# Substitutions in a minibinder against a TIGR00156 family protein

The target was a TIGR00156 family protein from Pseudomonadota.

Target sequence: MTTRRNFLIMSALAFAASPALAQFTGPSEQGAQSSVQDALDARIGAYMTLEGYITHHLREDYYRFTDGMNEIRVEIPQNVFAGRPIGPNDRVRLRVEVDRGLIGRYLWVEALEIL

Starting binder sequence: MTEEERAIREFARRLFEQIRAVVNKGSKRKKRHLIRDLQVIKAYFDYFYENSDRDPEEVLSEIREDAIEQEGYTPDEAQAVAIVVRYLYRKFGQ

Co-folded model of the target and the binder:
């Protein structure tokens, strides 16, 4: 049952990213909050939740994100914004996957909550 | 092994790895990321080439600053970009 156990874990993570969970405004015991430094040090493919600010648009769907201590580029698809106006003074919570290009890493944003 | 040799070997390894992911997995996300990163490297290579009559360390410094400011690389990643650009110019731009 080892293979089924791993599959169920991935399925549970998919449900956590569903629109129904996006409307929950209370605290969550799952997906511990991480720092940008944690994201810079994490393995590729790691999932984590960060809080901070989207400070600059860089290019295409890339932005600069900070937690006040460090910065990292993030990729935020337009459907994740969902038509919400978000400025550099709006505190956000991002659910992300750590990814990498040819040179450096970035965070793929799968969910964005305005705090 | 020198910092340059390490950076170039790592770049080559990642390039091969990304190409395999696109070919074997068909991921649109990985393909988009590969194309974007190649376009960035090409843009900096062109800038370095067009400014090859200037002090190369001055031009590479401009590239590192731009990589941080406009592309969001860390300082270490911007250094790797500069190394790759200089290497490609040395091999193909002269």
């Amino acid at each position: 049952m080892t293979t089924r156990r791993n599959f169920l874990i991935m399925s549970a993570l998919a449900f956590a990213a569903s629109p129904a969970l996006a409307q929950f405004t209370g605290p969550s015991e799952q997906g511990a909050q991480s720092s940008v430094q944690d994201a810079l040090d994490a393995r590729i493919g790691a999932y984590m939740t960060l809080e901070g600010y989207i400070t600059h648009h860089l290019r295409e769907d890339y932005y600069r994100f900070t937690d006040g201590m460090n910065e990292i580029r993030v990729e935020i698809p337009q459907n994740v914004f969902a038509g919400r106006p978000i400025g550099p003074n709006d505190r956000v919570r991002l659910r992300v996957e750590v990814d990498r290009g040819l040179i450096g890493r970035y965070l793929w944003v799968e969910a964005l909550e305005i705090l | 092994m020198t910092e340059e040799e390490r950076a170039i070997r790592e770049f080559a390894r990642r390039l091969f790895e990304q190409i395999r992911a696109v070919v074997n997995k068909g991921s649109k996300r990985k393909k988009r990321h590969l194309i974007r990163d190649l376009q960035v490297i090409k843009a900096y290579f062109d800038y370095f080439y067009e400014n090859s009559d200037r002090d190369p360390e001055e031009v590479l410094s401009e590239i590192r600053e731009d990589a941080i400011e406009q592309e969001g690389y860390t300082p270490d990643e911007a250094q790797a970009v500069a190394i790759v650009v200089r290497y490609l110019y040395r091999k193909f731009g002269q």

All structures and binding outcomes here were computed, and none was measured by experiment.

## 1. Q39R

Q39R was predicted to be harmless but no help, so the starting binder remained the parent sequence. Gln39, on the binder's second helix, had no steady contact with the target, and arginine only grazed target Glu60. The opposite charges probably met too loosely to matter.

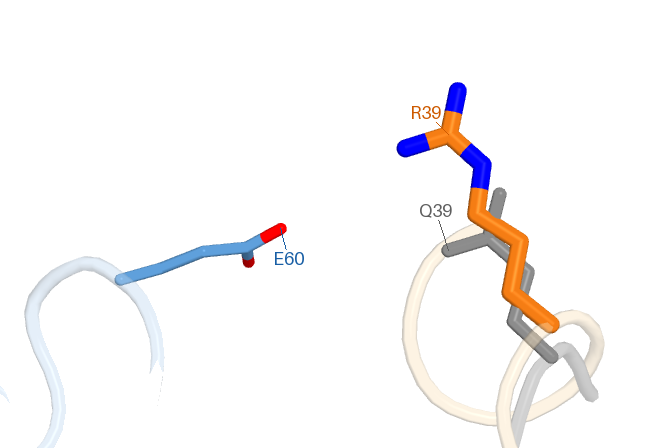
Q39R, with the old side chain in gray, the new one in orange and target Glu60 in blue. The close-ups each come from a single predicted structure, whose polar contacts are dashed; the description keeps to bonds found in a majority of the models.

## 2. I41W

I41W ranked worse than the parent sequence and was dropped. Both side chains rested against target Ile103, but with tryptophan, binder Tyr73 lost its packing there and binder Leu38 lost contact with target Leu102. The bulky indole may have crowded this hydrophobic cluster.

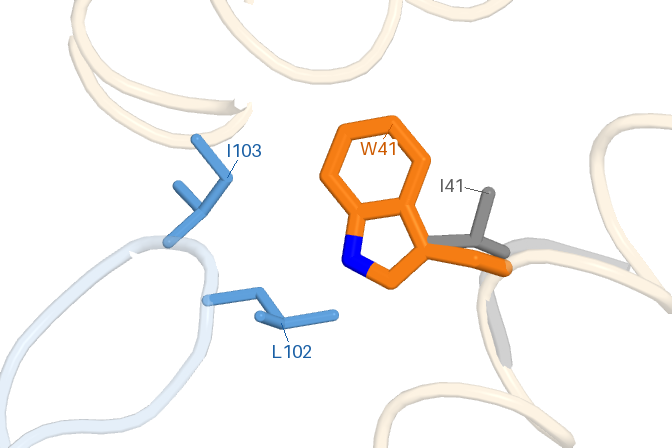
I41W near target Leu102 and Ile103, with the old binder laid onto the new pose.

## 3. D37H

D37H was disfavored by the calculation and set aside. Binder Asp37, on helix 2, had hydrogen-bonded to the backbone of target Leu102. Histidine lay against target Gly101, Leu102 and Tyr106 without making that bond. A small carboxylate, a good acceptor for backbone amides, seemed to suit this loop better than a ring.

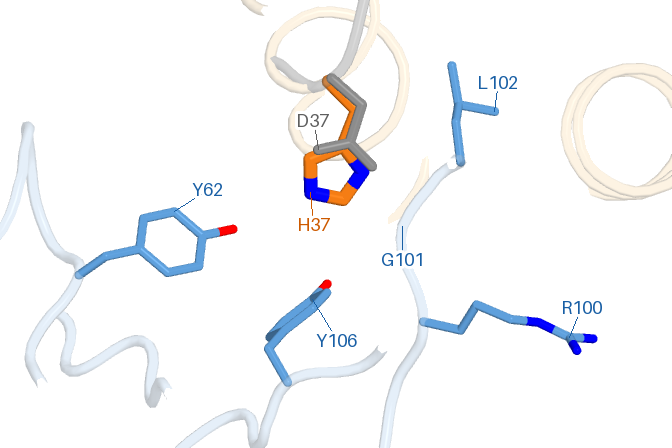
D37H near target Gly101, Leu102 and Tyr106, with the old binder laid onto the new pose.

## 4. R29N/E71Y

The R29N/E71Y design ranked lower and was not kept. Binder Arg29 had formed salt bridges with target Glu97 and Asp99 and leaned on Trp108, whereas asparagine merely brushed the tryptophan. On helix 3, Tyr71 replaced a salt bridge to target Arg59 with a hydrogen bond and packing. Lost charge pairing may have contributed, but neither substitution was tested alone.

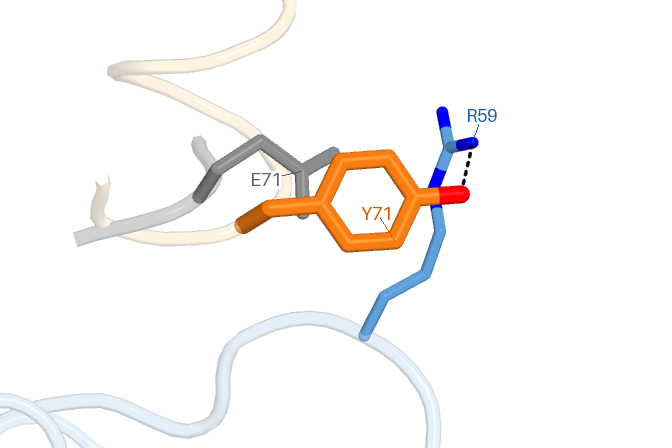
E71Y beside target Arg59.

## 5. K30R

K30R ranked about level with the parent sequence, which stayed in place. Lysine and arginine each formed a salt bridge from helix 2 to target Asp99, suggesting that either positive side chain could serve.

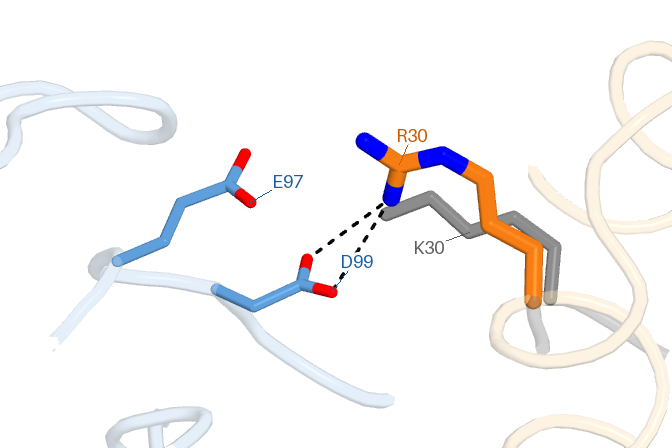
K30R with target Glu97 and Asp99.

## 6. L34F/Y73E

L34F/Y73E was predicted to bind worse and was discarded. Binder Leu34 had nestled against target Leu102, which phenylalanine hardly reached. In the binder's loop, Tyr73 had contacted target Arg73 and Ile103, while glutamate kept only Ile103 and formed no salt bridge. Either loss of packing could have been responsible.

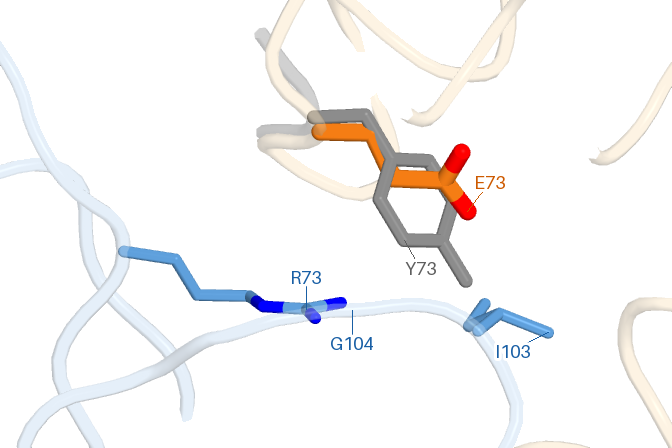
Y73E with target Arg73, Ile103 and Gly104.

## 7. R14K

R14K left the ranking essentially unchanged and was not adopted. On helix 1, Arg14 had touched target Arg100 and Leu102 and hydrogen-bonded to the Ile103 backbone. Lysine made no lasting contact. Relief from repulsion by target Arg100 may have offset the lost interactions.

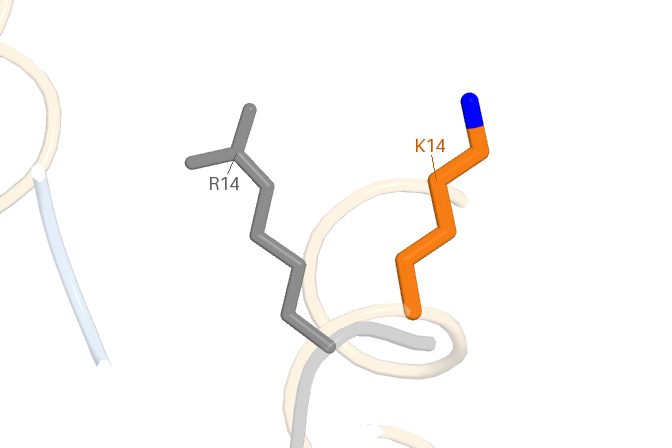
R14K, with the old binder laid onto the new pose and no target residue close enough to draw.

## 8. R14N

R14N ranked higher, and this design became the parent sequence. Where arginine had placed a like charge beside target Arg100, asparagine hydrogen-bonded to it. It also kept the packing against target Arg100 and Leu102 and bonded to the Gly101 and Leu102 backbone. The neutral amide plausibly removed the repulsion while, unlike lysine, staying engaged with the loop.

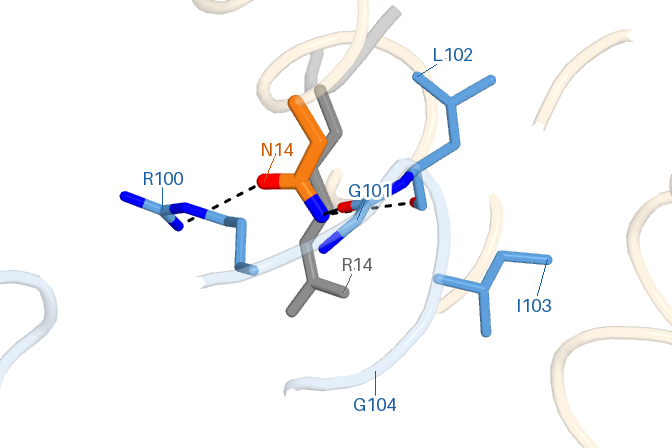
R14N against the target loop from Arg100 to Gly104.

## 9. G72E

G72E ranked far worse than the new parent sequence and was rejected. Gly72, in the binder's loop, had only skimmed target Leu58, Arg64 and Arg73. Glutamate added packing and a salt bridge to Arg64, but binder Ile68 lost its backbone hydrogen bond to that residue, and binder Tyr73 left target Arg73. The loop may have needed glycine's small size or backbone freedom.

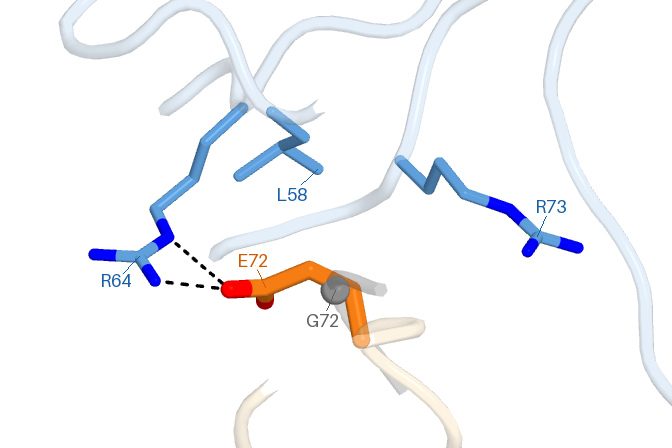
G72E with target Leu58, Arg64 and Arg73.

## 10. D37E/Y73E

D37E/Y73E was predicted to be harmful and was not carried forward. Binder Glu37 preserved the hydrogen bond to the target's Leu102 backbone, but Glu73 scarcely met target Arg73 and Ile103, where tyrosine had packed. Both designs containing Y73E ranked lower, hinting that the ring mattered, although neither isolated it.

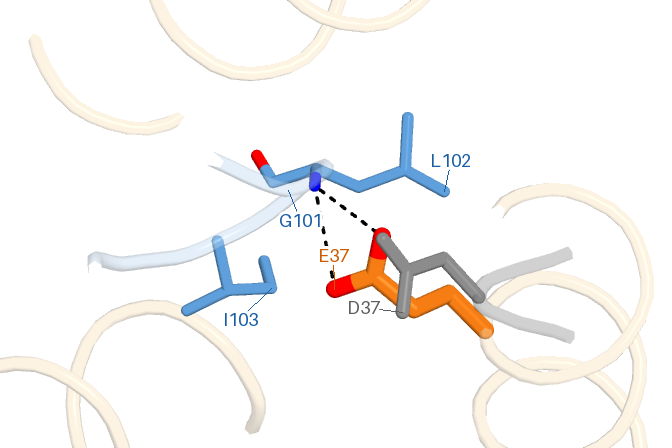
D37E with target Gly101, Leu102 and Ile103.

## 11. E69D/G72V

With E69D/G72V, the design ranked lower and the parent sequence stood. Binder Asp69 bonded through its backbone to target Arg64, which glutamate had only grazed. Valine pressed against target Leu58, Arg64 and Glu71 through Arg73. As with G72E, binder Ile68 and Tyr73 lost interactions, again suggesting that a side chain at position 72 disturbed its neighbors, though E69D may have contributed.

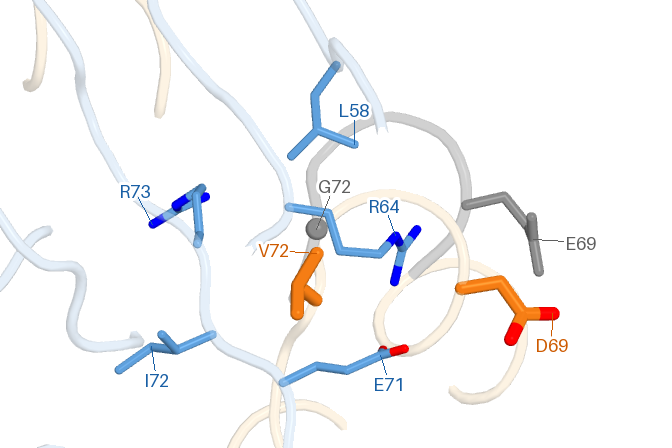
E69D/G72V with target Leu58, Arg64, Glu71, Ile72 and Arg73.

## 12. L15K/R36E

L15K/R36E was disfavored by the calculation and left behind. Binder Lys15 kept leucine's contact with target Leu102 and bonded to its backbone, but brought charge to a nonpolar patch. Binder Arg36 had formed salt bridges with target Glu60 and Glu75, whereas glutamate bonded to Tyr62 and sat near the like charge of Glu60. Either mismatch could have been costly.

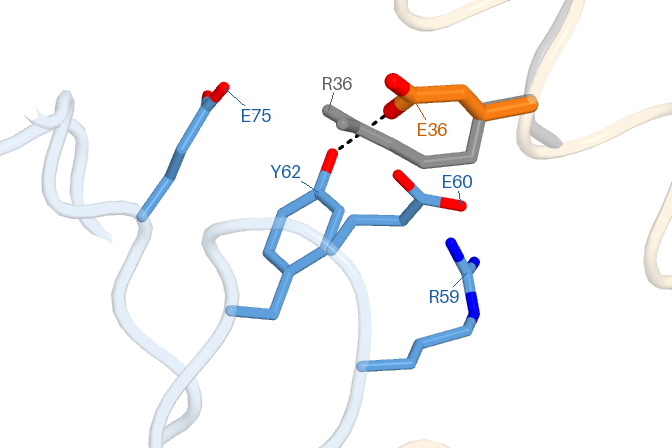
R36E with target Arg59, Glu60, Tyr62 and Glu75.

## 13. R29V

R29V was predicted to be harmless, without displacing the parent sequence. Valine gave up arginine's salt bridges to target Glu97 and Asp99 but still lay against Trp108. Those bridges therefore appeared dispensable, perhaps because a nonpolar side chain suited the indole surface.

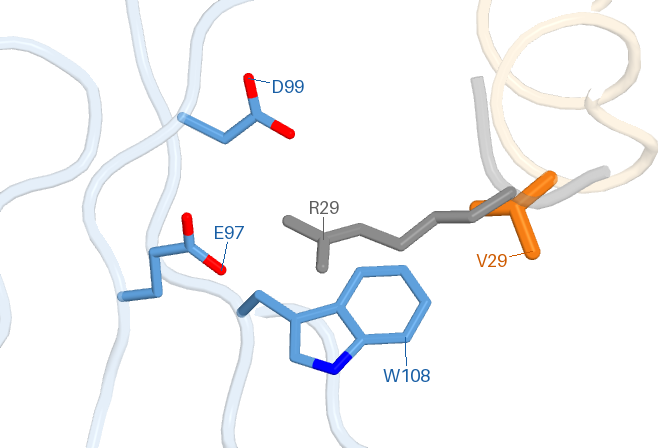
R29V with target Glu97, Asp99 and Trp108.

## 14. R36H/V81W

R36H/V81W was predicted to bind better, and both substitutions joined R14N in the parent sequence. Binder His36 traded arginine's salt bridges for a hydrogen bond to target Glu60 and stayed against Tyr62. On helix 4, Trp81 contacted target Ile103 as valine had, now joined by binder Ala80. Fuller burial of Ile103 or less positive charge near target Arg59 might have helped, but the effects could not be separated.

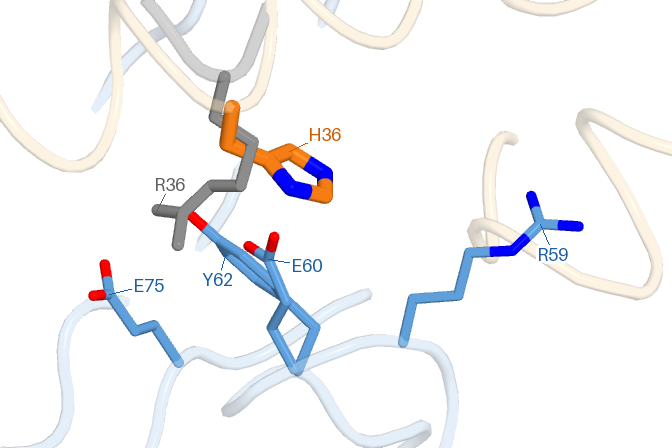
R36H with target Arg59, Glu60, Tyr62 and Glu75.

## 15. Q18Y

Q18Y ranked worse and was dropped. Gln18, on helix 1, had hydrogen-bonded to the backbone of target Arg100. Tyrosine offered only packing against Arg100 and Gly101, while binder Asn14 and Leu15 lost their packing against target Leu102. The ring probably fitted this loop less well than the slender amide.

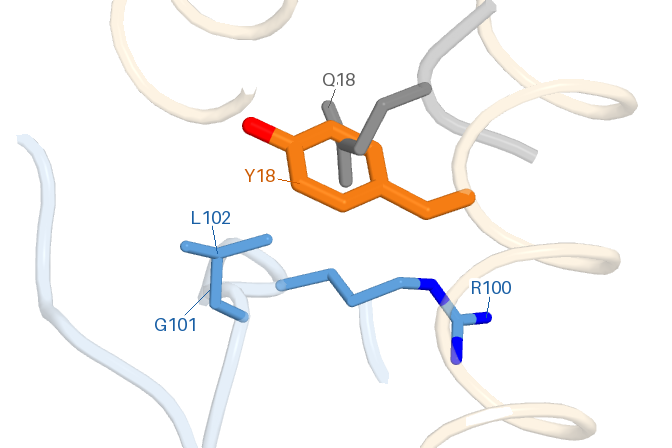
Q18Y with target Arg100, Gly101 and Leu102.

## 16. N14Q

N14Q made no clear difference to the ranking, so the binder kept Asn14. Glutamine retained the hydrogen bond to target Arg100 and the packing against Arg100 and Leu102, but lacked asparagine's bonds to the target backbone. A neutral amide partnering Arg100 thus seemed to be the more important feature.

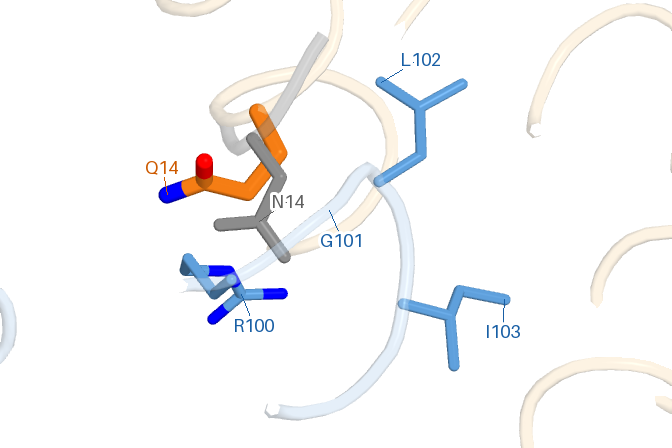
N14Q beside target Arg100, Gly101, Leu102 and Ile103.

## 17. H33M/E71Q

H33M/E71Q was predicted to be harmful and was not retained. Binder Met33 kept histidine's packing against target Tyr62 and Tyr106 but lost the hydrogen bond to Tyr62. Binder Gln71 made only glancing contact with target Arg59, where glutamate had formed a salt bridge. Either lost polar interaction might have explained the decline.

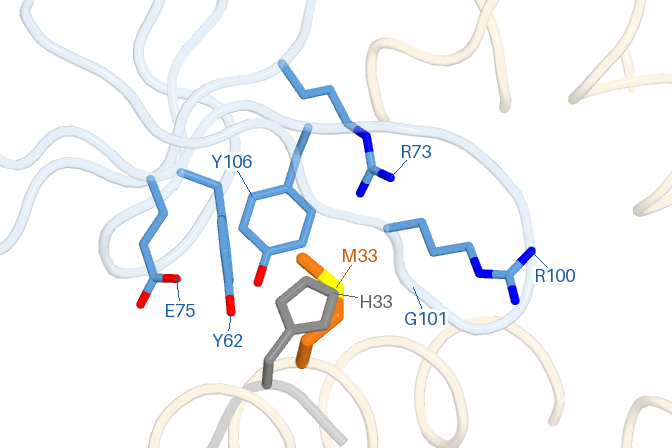
H33M among target residues including Tyr62, Gly101 and Tyr106.

## 18. E77Q

E77Q was favored by the calculation and entered the parent sequence. On helix 4, glutamine stayed against target Ile103 and Gly104 but lost glutamate's hydrogen bond to the Arg105 backbone. Nearby, binder Thr74 gained contact with target Leu40. A neutral amide may have been easier to bury beside Ile103 than a charge, though the contacts alone did not settle this.

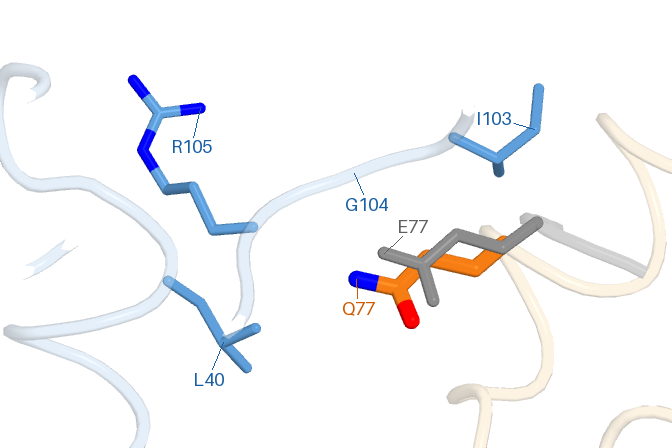
E77Q with target Leu40, Ile103, Gly104 and Arg105.

## 19. R29Q

R29Q ranked lower, so the binder kept Arg29. Glutamine remained against target Trp108 and hydrogen-bonded to Glu75, giving up the salt bridges to Glu97 and Asp99. Valine had lost those bridges without penalty in an earlier parent sequence, so their absence alone did not explain the result.

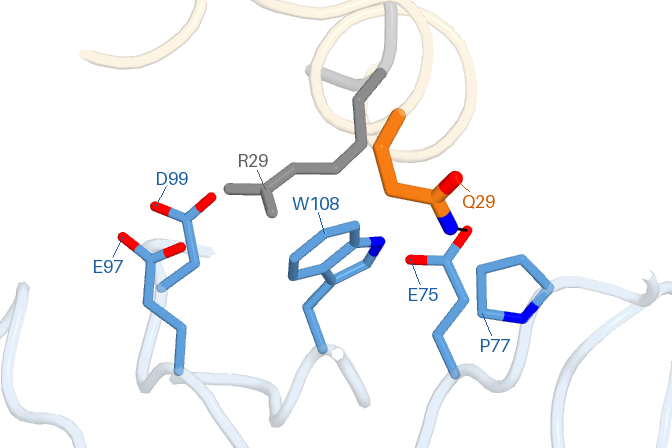
R29Q with target Glu75, Glu97, Asp99 and Trp108.

## The best design

The best design carried R14N/R36H/E77Q/V81W. It ranked far better than the starting binder, and its interface was predicted with confidence.

Final binder sequence: MTEEERAIREFARNLFEQIRAVVNKGSKRKKRHLIHDLQVIKAYFDYFYENSDRDPEEVLSEIREDAIEQEGYTPDQAQAWAIVVRYLYRKFGQ

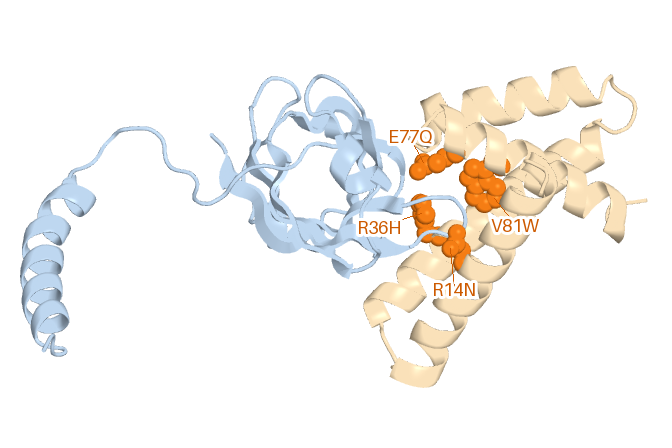
The final complex, with the target in pale blue, the binder in pale orange and side chains that differ from the start as orange spheres.

## What this target wants from a binder

The predictions favored a binder that surrounded the target's Arg100 to Gly104 segment. Binder Phe11, Leu15, Ala80 and Trp81 supplied nonpolar surface around target Leu102 and Ile103, while binder Asn14, Gln18 and Asp37 hydrogen-bonded to the segment's backbone. The clearest preferences were for neutral amides at binder position 14, facing target Arg100, and position 77, beside target Ile103.

Along the target's strands, the favored designs placed binder His33 and His36 against target Tyr62, binder Glu71 opposite target Arg59, and binder Tyr73 against target Arg73. Support for these choices, and for Trp81, came only from paired substitutions. Binder position 30 accepted lysine or arginine, and position 29 accepted arginine or valine.

The calculation disfavored replacing binder Gly72, introducing the rings tried at positions 18, 37 and 41, and placing glutamine at position 29. Several of those designs made new contacts while disturbing existing ones, so the predictions argued against adding bulk at the expense of established backbone hydrogen bonds and neighboring packing.